Scientist: The target is a HIT family protein from Gammaproteobacteria: MTTIVEQIVNREIDSVIVYESDQVIAFADHDPINFGHILICPKTQYRTFIDLPESVFLEITDVARDLYKRIEAKFNPDGIGFMQNNGEAPHFNELDHYHLHIFPRFHGDQYGWVSSELGIQTMDKLRESLKEL

The starting minibinder is: SMTPEVRSEYAKLLVAKAMLAEVKRELLARNGEPKYVAVYQDEAEGTMRVSGAGFSPEDRAIIERIAAEYAPRFRELLRQLQ

Computed backbone of the complex, before any changes:
Amino acid sequence: MTTIVEQIVNREIDSVIVYESDQVIAFADHDPINFGHILICPKTQYRTFIDLPESVFLEITDVARDLYKRIEAKFNPDGIGFMQNNGEAPHFNELDHYHLHIFPRFHGDQYGWVSSELGIQTMDKLRESLKEL
Amino acid sequence: SMTPEVRSEYAKLLVAKAMLAEVKRELLARNGEPKYVAVYQDEAEGTMRVSGAGFSPEDRAIIERIAAEYAPRFRELLRQLQ
Repeated sequence: MTTIVEQIVNREIDSVIVYESDQVIAFADHDPINFGHILICPKTQYRTFIDLPESVFLEITDVARDLYKRIEAKFNPDGIGFMQNNGEAPHFNELDHYHLHIFPRFHGDQYGWVSSELGIQTMDKLRESLKEL
Repeated sequence: SMTPEVRSEYAKLLVAKAMLAEVKRELLARNGEPKYVAVYQDEAEGTMRVSGAGFSPEDRAIIERIAAEYAPRFRELLRQLQ
């Protein structure tokens, strides 16, 4: 079964593509955090960050740096966010295909993160939990 | 902080996101599973369209009804931003 990214590569789904090579594609997110939100993806289905071949990883990184400059120039944001989620948690990797988010941020936008109380630890507990990392 | 130009783009985005949310909700209710949906706005024509995967004729009817509800809101916003 082909992924949404593969269907965009094959032009089976309409999309706004801003970069494309033999192995990498970047296109507008369907549910953007802010206008200018882009997904940078391998054309081949690699599910997670560690599954990426080195050449693909390096090209995605180069594209990310280039899009950073282009987004700055076009939208004059107050910041640039990058995000990726790997694994099975809810809403992680809904595309079942690796994608790196890049998006402009503005003072007063409604993006942010919410901390879980599960992450609260004393210094001693933290030292023990991260021992041998 | 947002400039007037950025605020205008943000206002347009909010209309698109509202439509997207309604389409997603109604398609989920009908199909029992989420569908990939994207909303695109054409400022020159004052229209909105939907792109996605696996739409049945019934899904398309829902999409067309919702688009008809949101297009006048988009056009009124465009008029206000002039």

All structures and binding changes here are computational predictions, not observations.

What does E9R/L13F/K24I/Y36M do to the binder?

Colleague: The variant is predicted to bind worse. In the parent's first helix, Glu9 rests on target Phe35, Leu13 sits against target Pro32, Asn34 and Phe35, and Lys24 makes polar contacts with target His30 and Asp31. The binder's loop residue Tyr36 covers target Ile4, Ile13 and His30. The variant cannot be placed reliably, so its contacts are unknown, and no single mutation can be blamed.

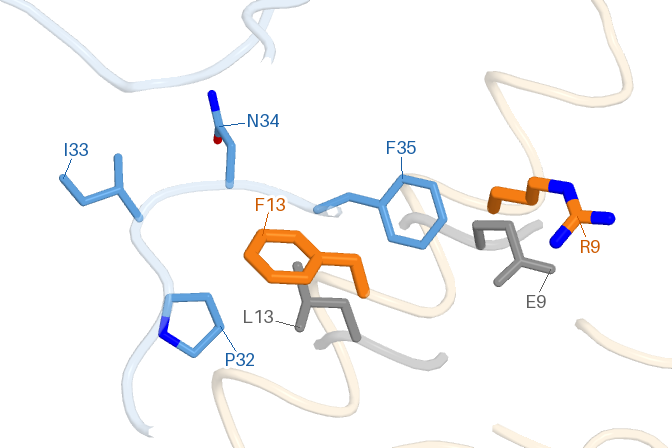
L13F and E9R near target Pro32, Ile33, Asn34 and Phe35, with old side chains gray, new ones orange and target residues blue. These views use one predicted model apiece and draw its polar contacts as dashes; the discussion ignores those that don't recur across predictions.

Scientist: How about L13F/K17R/Y36K/P72A?

Colleague: The modelled interface deteriorates, leaving no dependable pose. Besides changing binder Leu13 and Tyr36 again, this replaces Lys17, which forms a salt bridge with target Asp31 and a hydrogen bond to the backbone of target Pro32. Pro72, in the binder's second helix, has no lasting contact, so the other sites seem likelier causes.

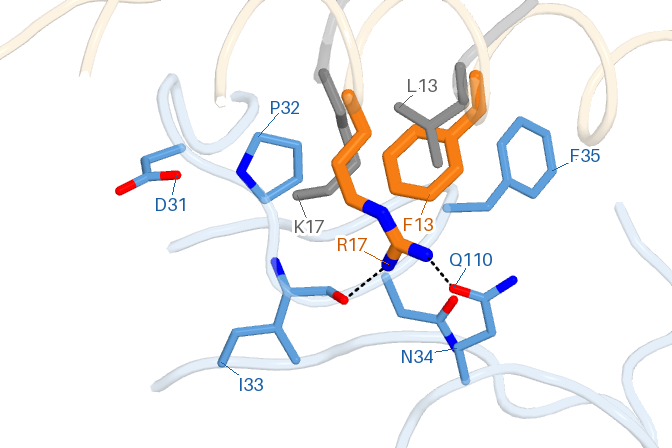
L13F and K17R beside target Asp31, Pro32, Asn34 and Phe35.

Scientist: What happens with L20P alone?

Colleague: Predicted binding is worse. Leu20 lies in the binder's first helix, against target Asp31. Proline lacks the backbone hydrogen that a helix uses for hydrogen bonding, so it may distort this contact-bearing segment, though the variant's placement is too uncertain to tell.

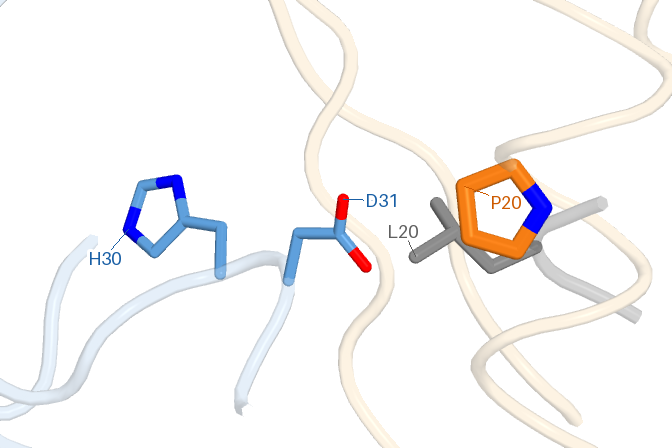
L20P with target His30 and Asp31.

Scientist: And K17R/P34E/Y36F/S51L?

Colleague: This one is also predicted to bind worse. Ser51, in the binder's second strand, hydrogen-bonds to the backbone of target Asp14, which a leucine side chain cannot do. Binder Lys17 and Tyr36 also touch the target, while Pro34 has no stable contact. With no trustworthy pose, their effects cannot be separated.

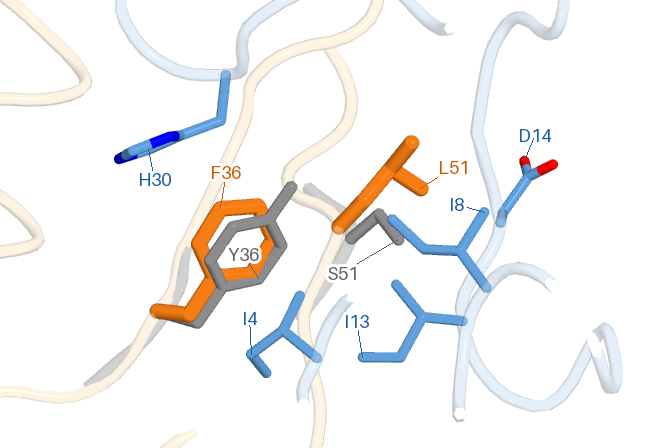
Y36F and S51L, laid onto the parent's pose, near target Ile4, Ile13, Asp14 and His30.

Scientist: What does reversing a charge with K24E do?

Colleague: The modelled interface holds about level, and the parent stays. Binder Lys24 hydrogen-bonds to target His30 and pairs with target Asp31; glutamate gives up both and puts a negative charge near that aspartate. A new backbone hydrogen bond from binder Val37 to target His30 may offset the cost.

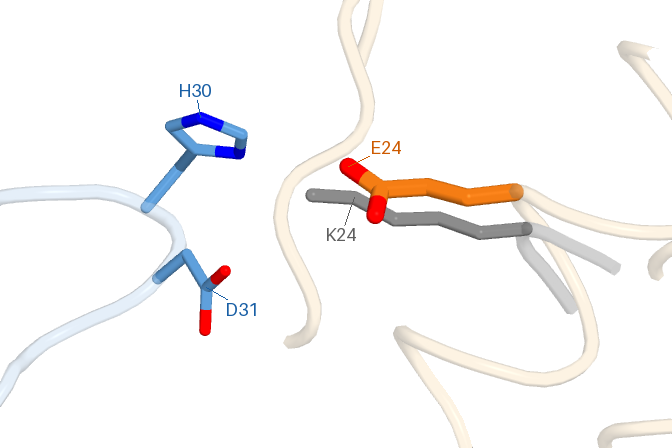
K24E next to target His30 and Asp31.

Scientist: What about G52Q?

Colleague: The variant is expected to bind worse. Gly52 sits in a binder loop and only grazes target Ile13. Glycine fits tight spaces and unusual backbone angles, so glutamine might crowd or strain the loop, but there is no reliable pose to confirm either.

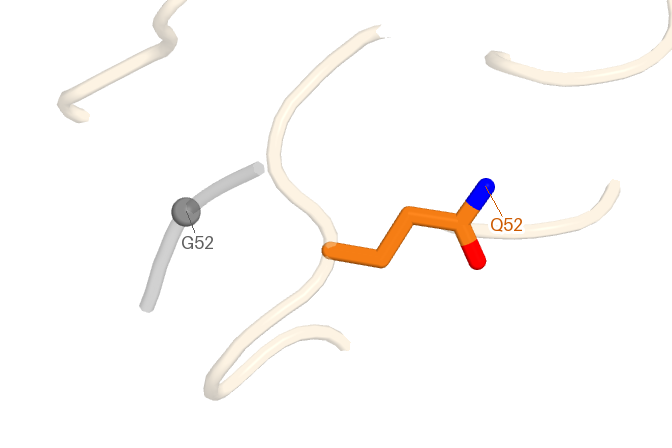
G52Q, with the variant laid onto the parent's pose and no target residue near enough to draw.

Scientist: How does S1Q/K17R/Y36N/V37T fare?

Colleague: Its modelled interface deteriorates, and its position is unresolved. In the parent, Ser1 bonds to target Asp78 through its backbone, and Val37 just brushes target His30. Shrinking binder Tyr36 to asparagine could sacrifice hydrophobic packing, and K17R could disturb the salt bridge to target Asp31, but neither is isolated here.

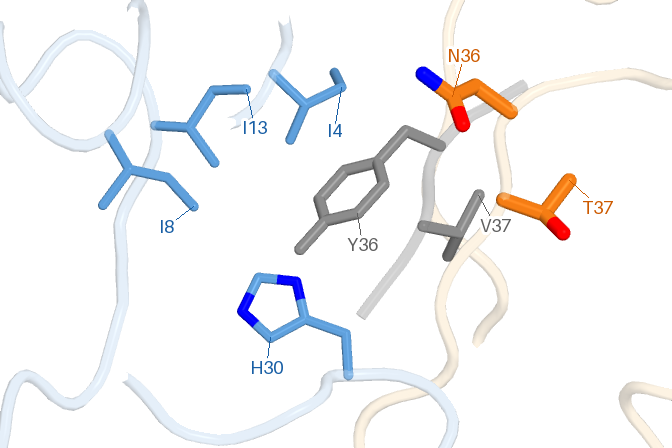
Y36N and V37T with target Ile4, Ile8, Ile13 and His30.

Scientist: And E9Q by itself?

Colleague: Predicted binding is essentially unchanged, so the mutation is not kept. Binder Gln9 leans on target Phe35 just as glutamate does, suggesting that this contact does not need the negative charge.

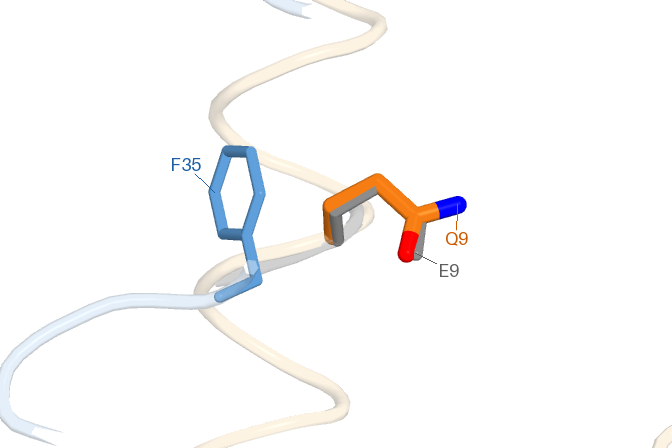
E9Q beside target Phe35.

Scientist: What comes of E9K/Y36L/A38V/S51P?

Colleague: Worse binding is predicted, with no clear docking arrangement. All four binder sites touch the target in the parent, including Ala38, which lies in the first strand against target His30. Extra bulk there, proline in the second strand, the lost aromatic ring or the reversed charge could each contribute.

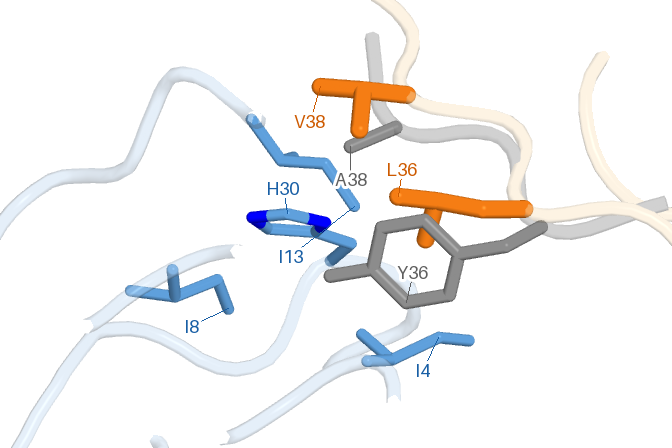
Y36L and A38V near target Ile4, Ile8, Ile13 and His30.

Scientist: What if the only mutation is A38K?

Colleague: The modelled interface deteriorates. A long, charged lysine may fit poorly where the binder's small Ala38 meets target His30, although the variant settles into no convincing pose.

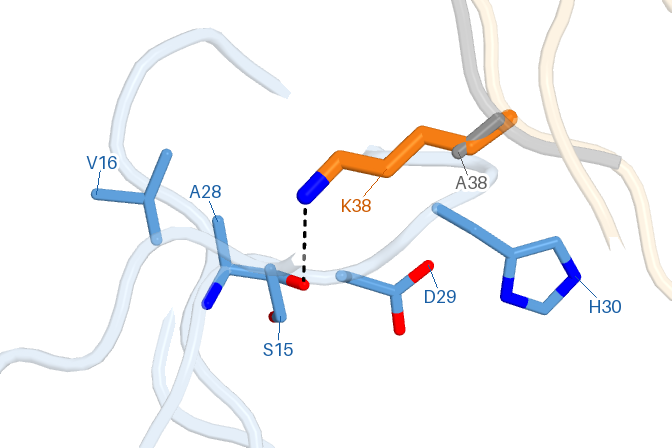
A38K among target Ser15, Val16, Ala28, Asp29 and His30.

Scientist: And E9K alone?

Colleague: It is predicted to bind worse, and its contacts cannot be assigned. Since glutamine is tolerated at this site beside target Phe35, losing the acid is probably not the trouble. Lysine's positive charge or greater length is a likelier reason.

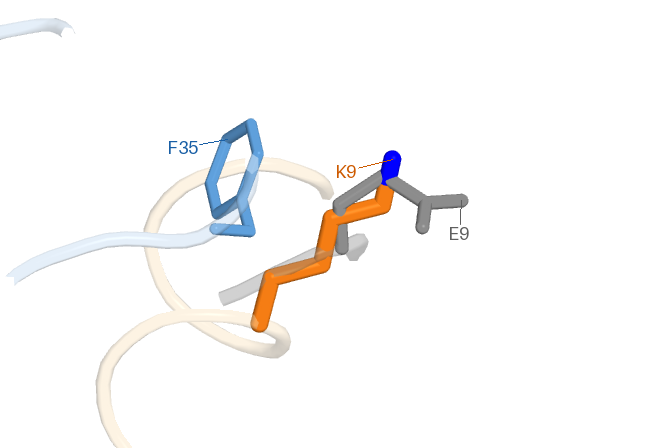
E9K with target Phe35.

Scientist: What does E9A/Y10Q/L13M/R49Y do?

Colleague: The modelled interface improves, and this variant becomes the parent. Where binder Tyr10 simply rests on target Phe35, Gln10 hydrogen-bonds to that residue's backbone and to target Asn34. Binder Ala9 and Met13 preserve their predecessors' packing, and Leu20 now also reaches target His30.

There are costs. In the binder's second strand, Tyr49 only skims target Asp14, where arginine made a salt bridge. Binder Lys24 also loses its bridge to target Asp31, and binder Val6 leaves target Phe35. Glutamine's amide, which can both donate and accept hydrogen bonds, is a plausible source of the gain, but the credit belongs to the set.

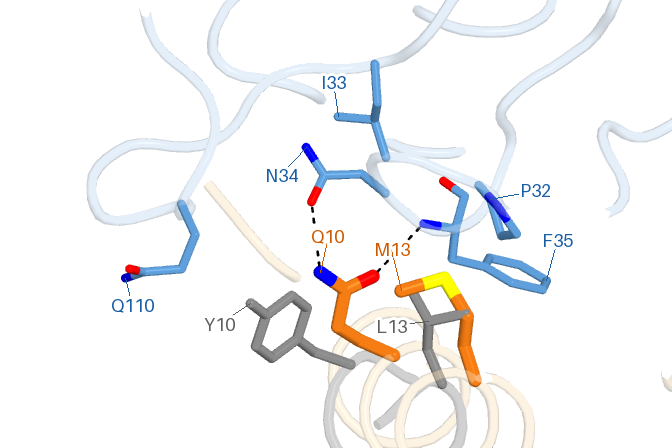
L13M and Y10Q beside target Pro32, Ile33, Asn34 and Phe35.

Scientist: On that parent, how does M13I/V37Y/A38G/Y40H do?

Colleague: It is predicted to bind far worse, with no credible pose. The parent's Met13 lies on target Pro32, Asn34 and Phe35, and its Tyr40 touches target Val16 and bonds to the backbone of target Asp14. Binder Val37 and Ala38 sit by target His30. Branched isoleucine may suit the helix less well, and glycine may loosen the strand, but the cause remains open.

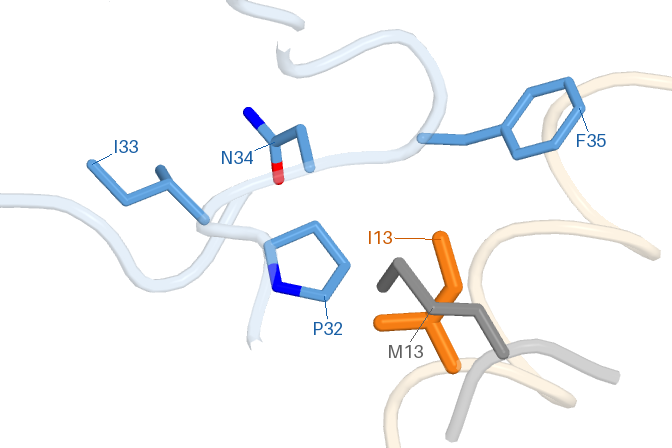
M13I with target Pro32, Ile33, Asn34 and Phe35.

Scientist: What about A38K in this background?

Colleague: Again the modelled interface deteriorates. Binder Lys38 keeps contact with target His30 and adds a hydrogen bond to target Ser15. However, binder Ser51 loses its bond to the backbone of target Asp14, and binder Ala53 comes away from target Ile13. Accommodating the longer side chain apparently costs more than the new bond provides.

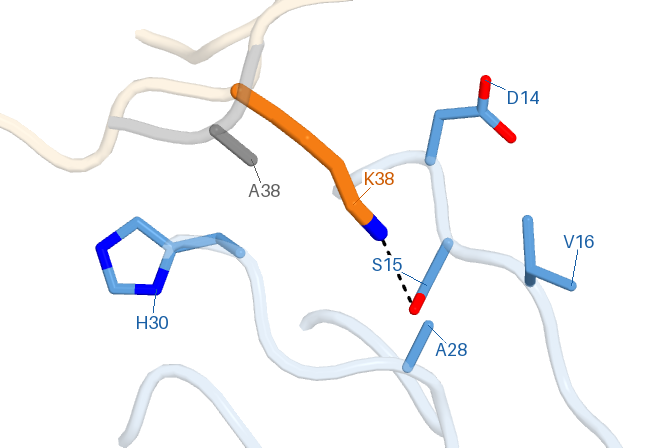
A38K near target Asp14, Ser15, Val16 and His30.

Scientist: And L20R?

Colleague: This variant is predicted to bind better and takes over as parent. Binder Arg20 retains leucine's packing against target His30 and Asp31, while adding a salt bridge to the aspartate and hydrogen bonds to the histidine's side chain and backbone. A long stem with a charged tip seems well suited to this polar patch. Elsewhere, binder Gln10 gains packing on target Asn34, while binder Lys24 and Ala38 lose contacts with target His30.

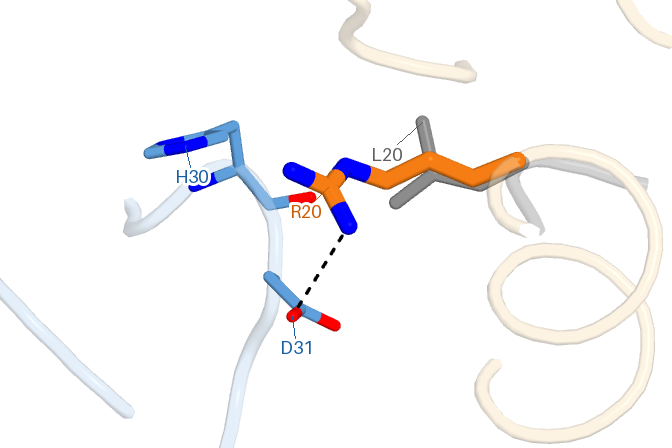
L20R beside target His30 and Asp31.

Scientist: What does K17R do on its own?

Colleague: Predicted binding gets worse, although the charge is conserved. Binder Arg17 hydrogen-bonds to the backbone of target Pro32 and Ile33, but lacks lysine's salt bridge to target Asp31. Lysine's reach probably positions the charge better. This may also have contributed in the earlier combinations containing K17R.

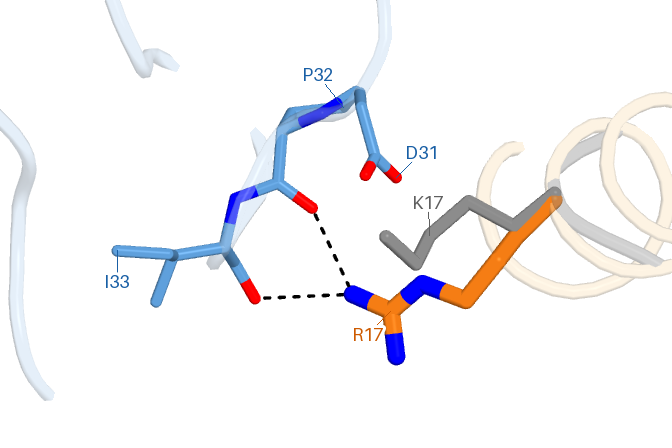
K17R with target Asp31, Pro32 and Ile33.

Scientist: How about V37L?

Colleague: The modelled interface is about as good as before, and the parent is retained. Either side chain in this binder loop makes only glancing contact with target His30. Binder Ala38 regains its packing on that histidine, while binder Arg20 loses a hydrogen bond to it and Tyr40 loses its bond to target Asp14. These shifts may roughly cancel.

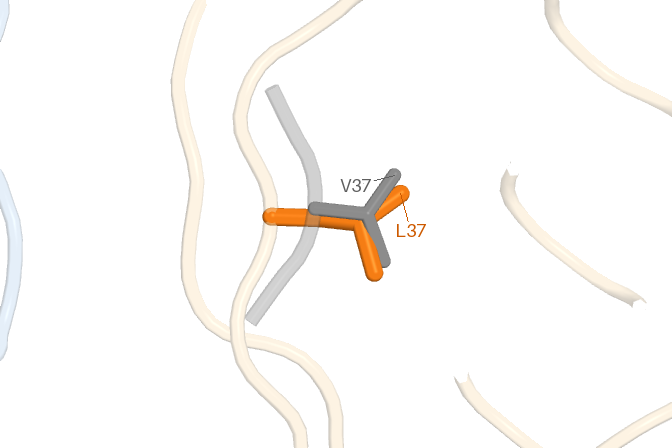
V37L, with no target residue close enough to be drawn.

Scientist: What happens with Y36I?

Colleague: The variant is predicted to bind worse. The parent's Tyr36 spans target Ile4, His30 and Leu95, whereas isoleucine reaches only Ile4. Binder Lys17 gains packing on target Pro32, and binder Gln10 loses its packing on target Asn34. Hydrophobicity alone seems insufficient here; the ring's breadth and reach probably matter.

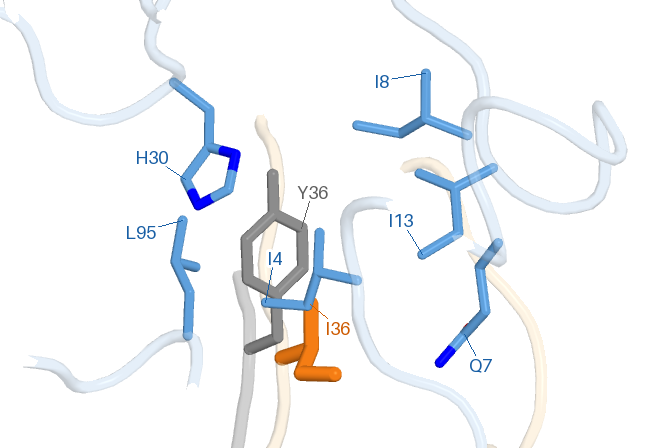
Y36I near target Ile4, Ile13, His30 and Leu95.

Scientist: And Y40L?

Colleague: The modelled interface improves greatly, and the mutation is kept. In the binder's first strand, Leu40 trades tyrosine's hydrogen bond to the backbone of target Asp14 for packing against target Asp14 and His30. Binder Tyr36 gains a hydrogen bond to target His30 and contact with target Glu94, and binder Lys17 settles against target Pro32.

Meanwhile, binder Arg20 loses its hydrogen bonds to target His30, and Gln10 its packing on target Asn34. The smaller leucine may let the surrounding surfaces fit more closely, though these exchanges do not fully explain so large a gain.

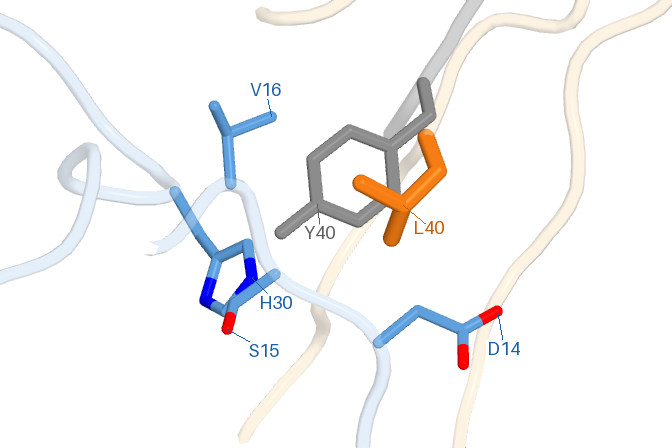
Y40L with target Asp14, Ser15, Val16 and His30.

Scientist: Which design is best overall?

Colleague: The one carrying E9A/Y10Q/L13M/L20R/Y40L/R49Y, which has a confidently modelled interface and is predicted to bind far better than the start: SMTPEVRSAQAKMLVAKAMRAEVKRELLARNGEPKYVAVLQDEAEGTMYVSGAGFSPEDRAIIERIAAEYAPRFRELLRQLQ

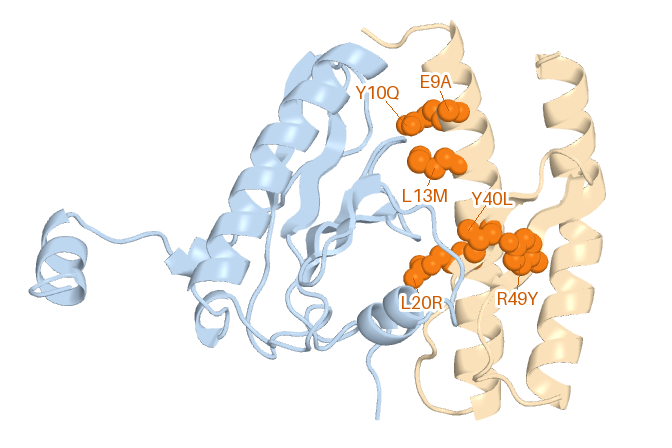
The whole final complex, with the target pale blue, the binder pale orange and side chains that differ from the start as orange spheres.

Scientist: So what does this target want from a binder?

Colleague: The predictions favor a helix that follows the target from Asp31 to Phe35. Binder Ala9 and Met13 supply nonpolar packing around target Phe35, and binder Gln10 supplies hydrogen bonds, although their benefit is seen only as a group, together with Tyr49. Near the binder's start, Met2 and Val6 lie against target Phe106. Further along, well-placed positive charges are favored: binder Lys17 pairs with target Asp31, and binder Arg20 with target Asp31 and Glu94. Binder Lys24 also pairs with that glutamate, but reversing its charge matters little in the starting design.

Around target His30, the predictions favor a broad tyrosine ring at binder position 36, a small residue at 38 and a compact hydrophobic leucine at 40. Binder Tyr49 and Ser51 add hydrogen bonds to target Asp14.

On the binder, they argue against lysine at 9 or 38, arginine at 17, proline at 20, isoleucine at 36 and glutamine in place of Gly52. A new hydrogen bond is worth weighing against what it displaces, since predicted binding can fall when one is added and rise when one gives way to packing.